Mutating a nanobody against a nucleotide kinase

The nanobody covered a largely helical surface of its target, a nucleotide kinase, where exposed aromatic rings and isoleucines lay among lysines and arginines. All structures and binding outcomes described here were computed, and none was measured.

Target sequence: MNDNVNHPNHYVKGEIECIDCIKSAIVGKVGIEAFCVGNAIKYLFRYEEKNGIEDVKKARWYIDRLIKELENG

Starting nanobody: DVQLVESGGGLVQAGGSLRLSCAASGFTFSDDTLYWGRQAPGKGREWVSGIEGEIGMTAYASSVKGRFTISRDNAKNTLYLQMNNLKPEDTALYYCVKDPDGYDDDFEDESEFEYWGQGTQVTVSS

This is the structural model for those sequences.
Amino acid sequence: MNDNVNHPNHYVKGEIECIDCIKSAIVGKVGIEAFCVGNAIKYLFRYEEKNGIEDVKKARWYIDRLIKELENG
Amino acid sequence: DVQLVESGGGLVQAGGSLRLSCAASGFTFSDDTLYWGRQAPGKGREWVSGIEGEIGMTAYASSVKGRFTISRDNAKNTLYLQMNNLKPEDTALYYCVKDPDGYDDDFEDESEFEYWGQGTQVTVSS
Repeated sequence: MNDNVNHPNHYVKGEIECIDCIKSAIVGKVGIEAFCVGNAIKYLFRYEEKNGIEDVKKARWYIDRLIKELENG
Repeated sequence: DVQLVESGGGLVQAGGSLRLSCAASGFTFSDDTLYWGRQAPGKGREWVSGIEGEIGMTAYASSVKGRFTISRDNAKNTLYLQMNNLKPEDTALYYCVKDPDGYDDDFEDESEFEYWGQGTQVTVSS
């Protein structure tokens, strides 16, 4: 069954959906840390089928934001 | 051009509720990540809550978790913040933020590409 309406193709690859990768990666994280990790993973998961290098740059932005939060807190 | 216009702020008594809206234009709303921030008088900006556009992941600052609910309506290109059980310490200018879009390779700090609304004032009387 093709579920492109609820799960766009750029988030469904191989055996694991993007949301499942995010859920695993953010276990034990809360607040802005979880938010940054989740968004970085999203943009790295989708870039080839979506916005290319722009999505890679967005992922970098969230990684940089996460670093700032960890350094300050 | 990216535009974010906040509304719904006002004066409310402690314990009350308020719903903020952020009308967005100039980008593909459903593809992008948005969050609410706030700035109390004499304080720095505080991240409040964020929501991812396609997957729907939400997160909340500990100070508001359980009282505030972030949501979005992609058909209306609108971000919402439902604020319940308001406290005087919630008094602040509330603004919505879009993550950076389409920056070039000039090696500038990427945080310079965030888009900010002008904000809507929330004042909670004791």

Residues are numbered sequentially along each chain, without an antibody numbering scheme. Each mutant was made from the current lead, initially the starting nanobody, and compared with it.

1. D to Q at position 31, in CDR1, ranked about level with the starting design and was not kept. The aspartate had formed a salt bridge with target K50, whereas glutamine only grazed target K42 and K50. That bridge alone apparently mattered little.

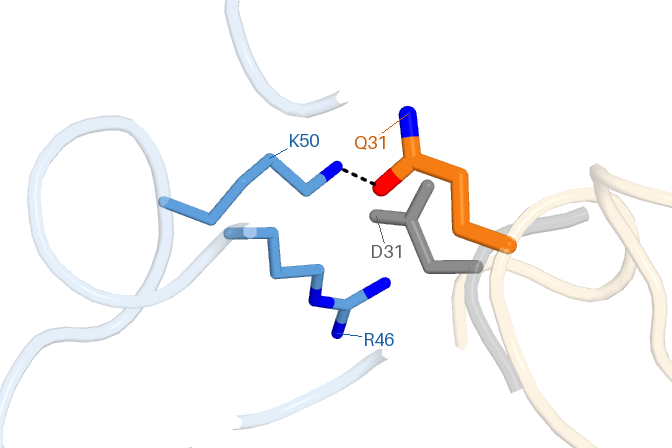
D to Q at position 31 beside target R46 and K50, with the old side chain gray, the new one orange and target residues blue. In every panel, a dashed line is a polar contact in that particular model; the discussion ignores those that don't recur across predictions.

2. G to A at position 50, in CDR2, scored below the starting design. Glycine had lightly touched target F35, and the mutant could not be placed reliably on the target. There may have been too little room for even a methyl group.

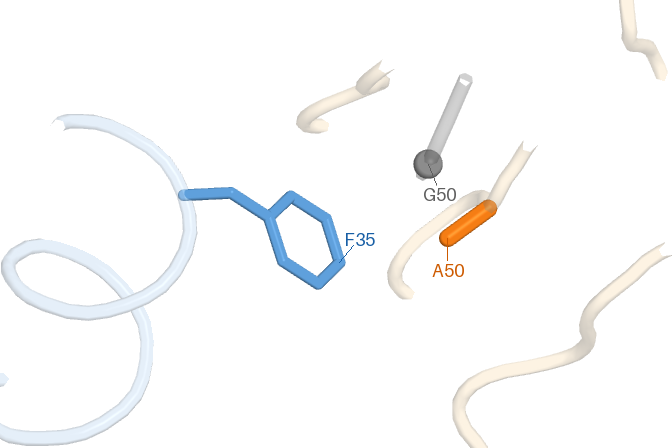
G to A at position 50, with target F35.

3. D to E at position 99, in CDR3, was expected to enhance affinity, and this mutant became the current lead. Glutamate kept the hydrogen bonds to target Y43 and Y62 and the packing against Y62, while adding packing against target Y43 and a salt bridge to target K58. The extra methylene probably let the carboxylate reach the lysine without leaving the tyrosines.

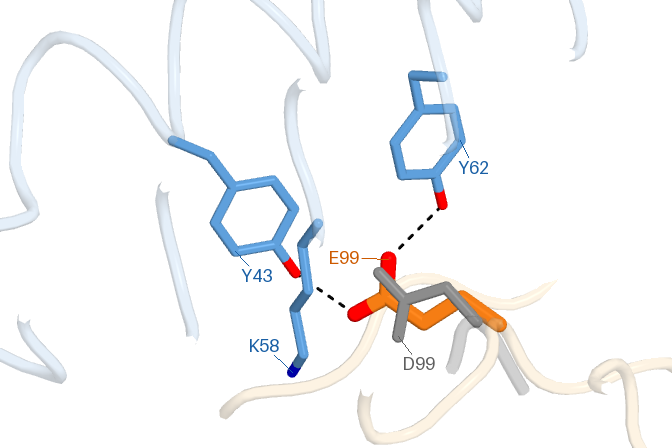
D to E at position 99, with target Y43, K58 and Y62.

4. E to I at position 54, in CDR2, ranked far worse than the current lead. Glutamate had hydrogen-bonded to target H10 and Y11, rested against that tyrosine and formed salt bridges with target R46 and K50. Isoleucine merely leaned on target K42, and among other shifts binder D32 lost its bridge to target K58. A hydrocarbon seemed ill suited to this polar, basic patch.

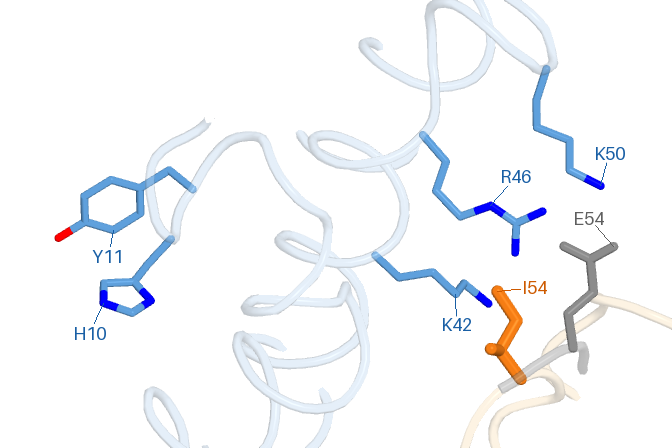
E to I at position 54, with target H10, Y11, K42, R46 and K50.

5. Y to P at position 103, in CDR3, left the ranking essentially unchanged, so tyrosine stayed. It had only skimmed target K57 and R60, while proline settled against target K57, K58 and W61. The added packing brought no evident benefit.

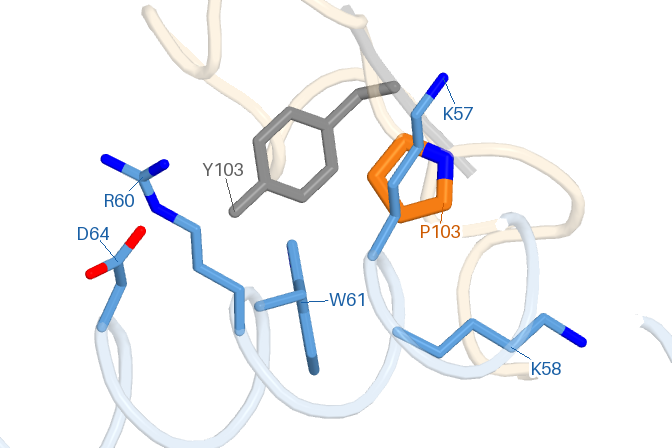
Y to P at position 103, with target K57, K58, R60, W61 and D64.

6. G to D at position 50 scored far below the current lead. As with alanine, glycine's light contact with target F35 gave way to a complex too uncertain to interpret. Both results suggested a cramped site, where burying a charge would carry a further cost.

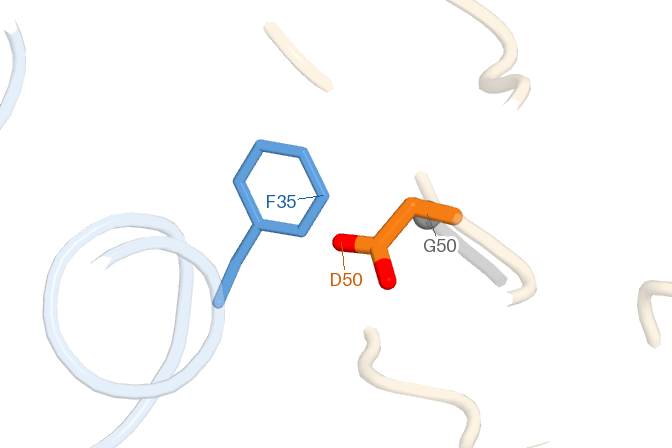
G to D at position 50, with target F35.

7. E to S at position 52, in CDR2, ranked alongside the current lead and was set aside. Glutamate had lain against target K42 and formed a salt bridge with it; serine hydrogen-bonded to target N39 and K42. The binder gained some packing elsewhere, but its E54 lost the hydrogen bond to target Y11 and the bridge to target R46, plausibly an even trade.

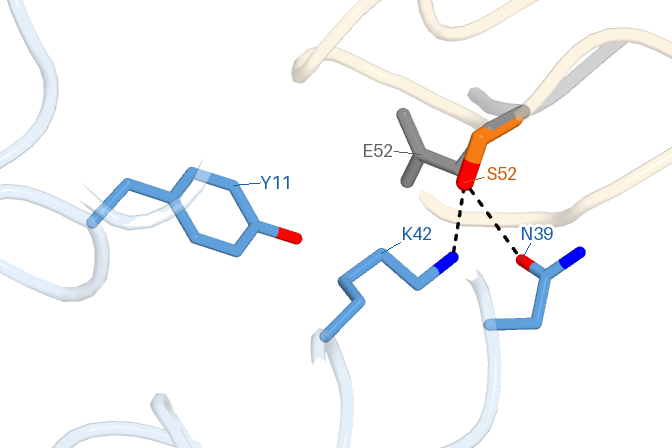
E to S at position 52, with target Y11, N39 and K42.

8. E to Q at position 52 also scored about the same and was not carried forward. Glutamine gave up the bridge to target K42, instead hydrogen-bonding to the backbone of target G38 and to target N39, against which it also packed. The negative charge here appeared to be replaceable.

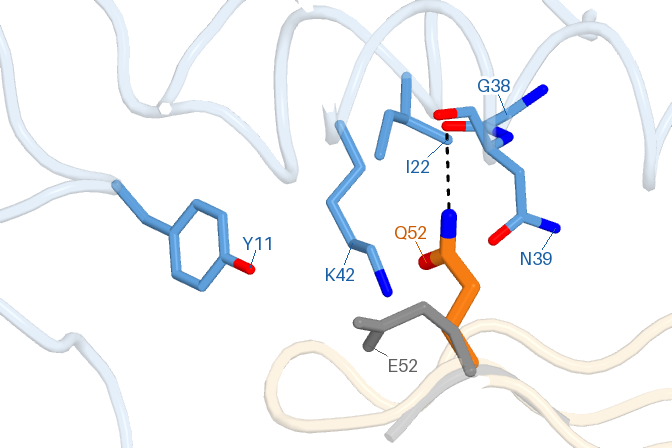
E to Q at position 52, with target Y11, I22, G38, N39 and K42.

9. D to N at position 105, in CDR3, was expected to leave affinity much as it was, and the current lead stood. Aspartate's packing and salt bridge with target R60 dwindled to a glancing contact, which suggested that this ion pair contributed little.

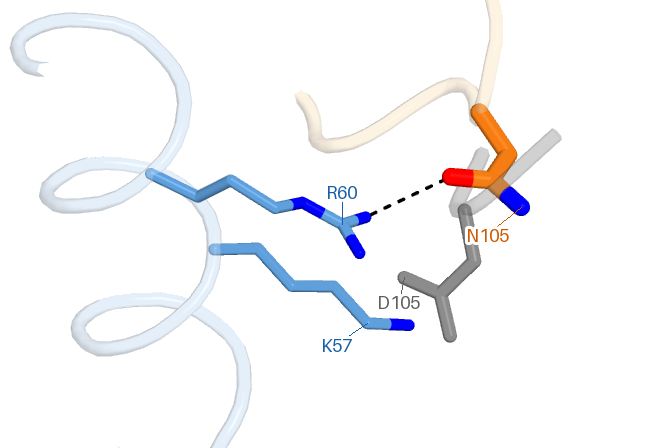
D to N at position 105, with target K57 and R60.

10. E to L at position 52 ranked better and joined E99 in the current lead. In place of the bridge to target K42, leucine nestled against target I22, F35, G38 and N39. Binder M57 gained packing with target I22, and binder E99 with target K58, although binder E54 lost its contacts with target Y11 and R46. Since serine and glutamine had removed the charge without benefit, the gain probably came from covering this partly nonpolar patch.

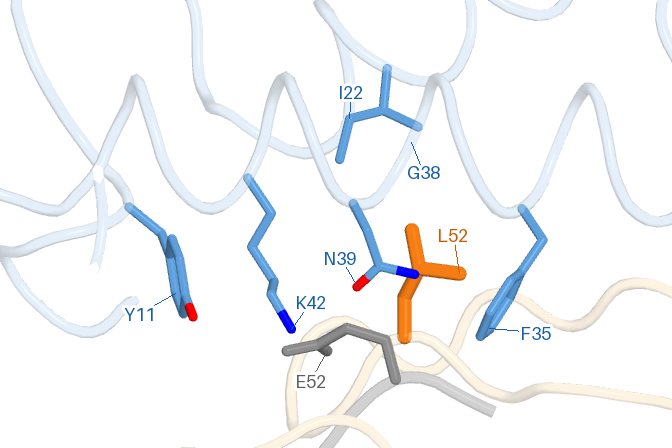
E to L at position 52, with target Y11, I22, F35, G38, N39 and K42.

11. M to I at position 57, in CDR2, made no clear difference to the ranking, and methionine was retained. It had stretched across target I19, I22, K23 and I26, whereas the shorter isoleucine reached only I19 and I22. Binder E54 regained packing against target Y11, perhaps offsetting the loss.

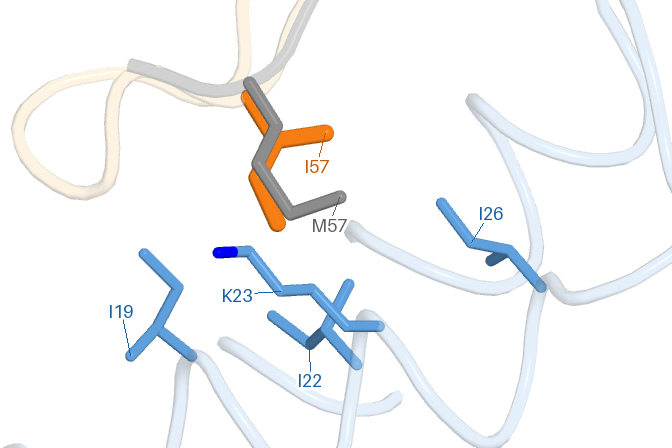
M to I at position 57, with target I19, I22, K23 and I26.

12. D to G at position 105 scored above the current lead and was adopted. By this stage the aspartate had no stable target contact, and glycine only brushed target R60 and D64. Elsewhere, backbone hydrogen bonds appeared from binder T33 to target Y43 and from binder G102 to target E54, while one from binder Y103 to target K57 disappeared and binder D101 approached the like-charged target E54. Glycine may have allowed a loop shape that aspartate and asparagine disfavored, though asparagine was tried on an earlier lead.

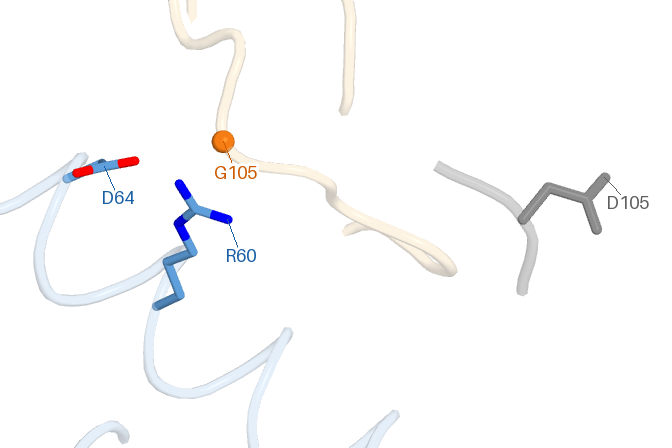
D to G at position 105, with the old binder laid onto the new pose, near target R60 and D64.

13. F to Y at position 113, in CDR3, ranked on a par with the current lead and was not kept. Either ring lay against target W61, and the hydroxyl found no target partner. Binder D31 lost its backbone hydrogen bond to target Y43 at no apparent cost.

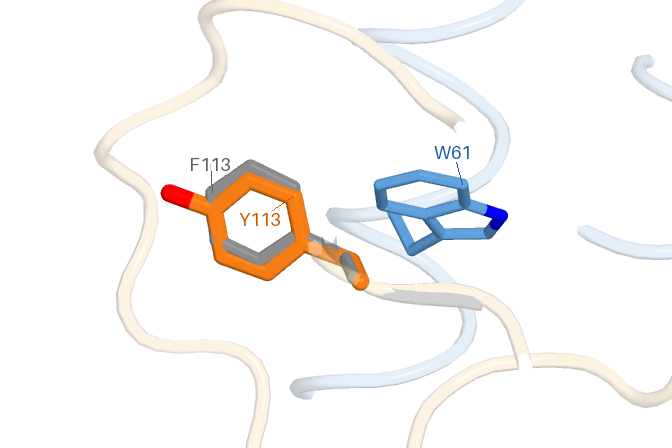
F to Y at position 113, with target W61.

14. P to S at position 100, in CDR3, was expected to reduce affinity sharply. Proline had packed against target W61, while serine made only marginal contact with target E54 and K58. Despite new packing elsewhere, binder D31 and T33 lost their backbone hydrogen bonds to target Y43, and binder D32 its bridge to target K58. The rigid ring probably both fitted the tryptophan and helped keep CDR1 seated.

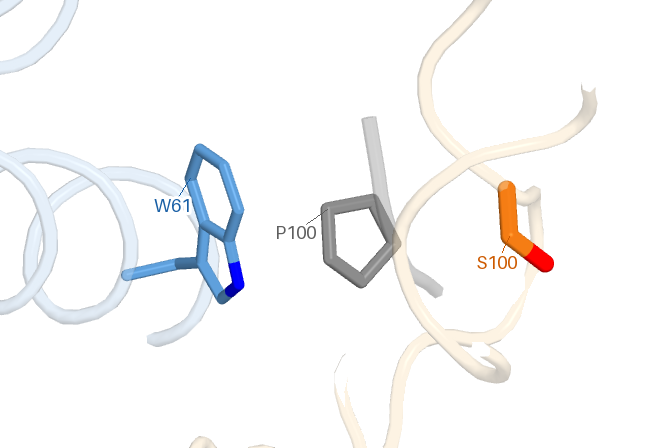
P to S at position 100, with target W61.

15. P to W at position 100 likewise ranked far worse. For all its size, tryptophan did not replace the packing against target W61 and scarcely reached target K58, and the same CDR1 contacts were lost. With both a small polar residue and a large aromatic one faring badly, proline's particular shape seemed to be what counted.

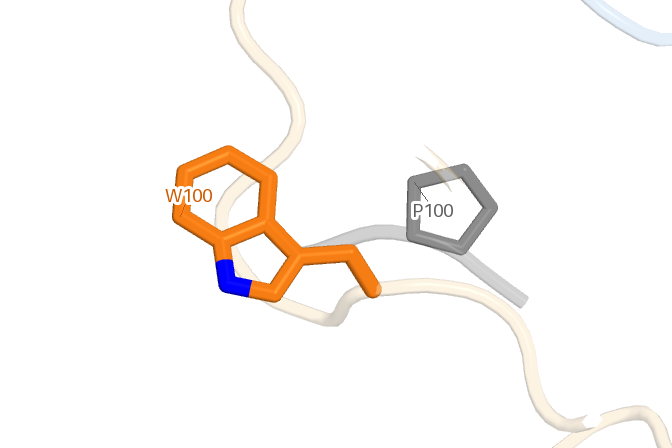
P to W at position 100, with the old binder laid onto the new pose.

16. Y to I at position 35, in CDR1, scored far below the current lead. Both side chains packed against target F35, so the direct contact did not explain the drop. Although some contacts formed elsewhere, binder D31 and T33 lost their hydrogen bonds to target Y43, hinting that the tyrosine helped position CDR1.

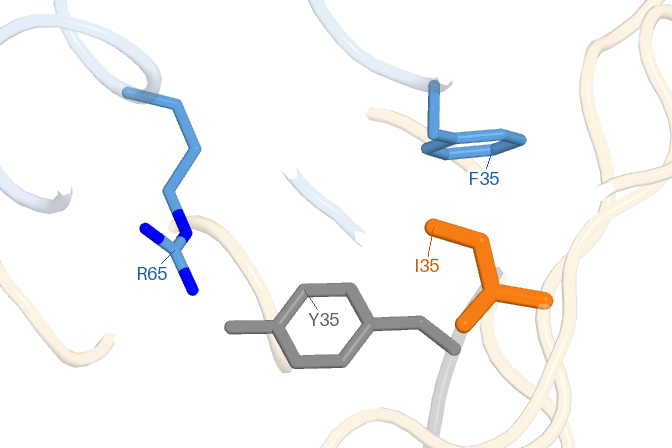
Y to I at binder position 35, with target F35 and R65.

The best design carried three mutations: D to E at position 99, E to L at position 52 and D to G at position 105. It ranked far better than the starting nanobody, and its interface was predicted with confidence.

Final nanobody: DVQLVESGGGLVQAGGSLRLSCAASGFTFSDDTLYWGRQAPGKGREWVSGILGEIGMTAYASSVKGRFTISRDNAKNTLYLQMNNLKPEDTALYYCVKEPDGYDGDFEDESEFEYWGQGTQVTVSS

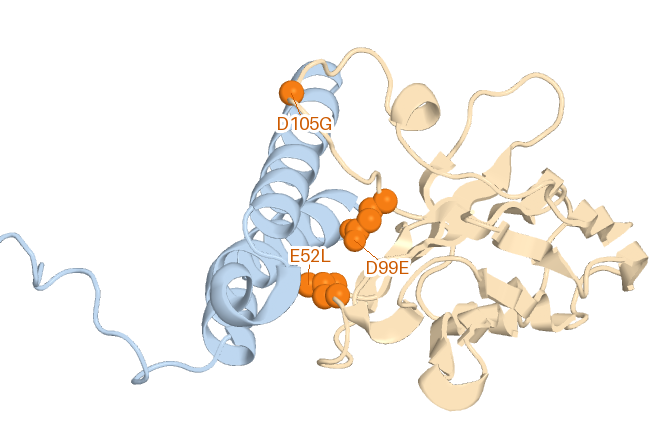
The whole final complex, with the target pale blue, the binder pale orange and the side chains that differ from the start as orange spheres.

Overall, the predictions favored a binder that covered the target's exposed nonpolar groups and met selected basic residues with acids. Around target I22 and F35, that meant leucine at binder position 52, tyrosine at 35 and glycine at 50, alongside framework W47. At the center, it meant glutamate at binder position 99, long enough to join target Y43, Y62 and K58, with binder residues 31 to 33 supplying further polar contacts. Target W61 was best met by proline at binder position 100, with CDR3 aromatics around it, and glycine was preferred at 105. Binder position 54 favored glutamate over isoleucine, although its contacts did not persist in the final model. Positions 31, 57, 103 and 113 tolerated the substitutions tried. The changes to avoid, by these predictions, were adding a side chain at binder position 50, putting isoleucine at 35 or 54, and replacing the proline at 100.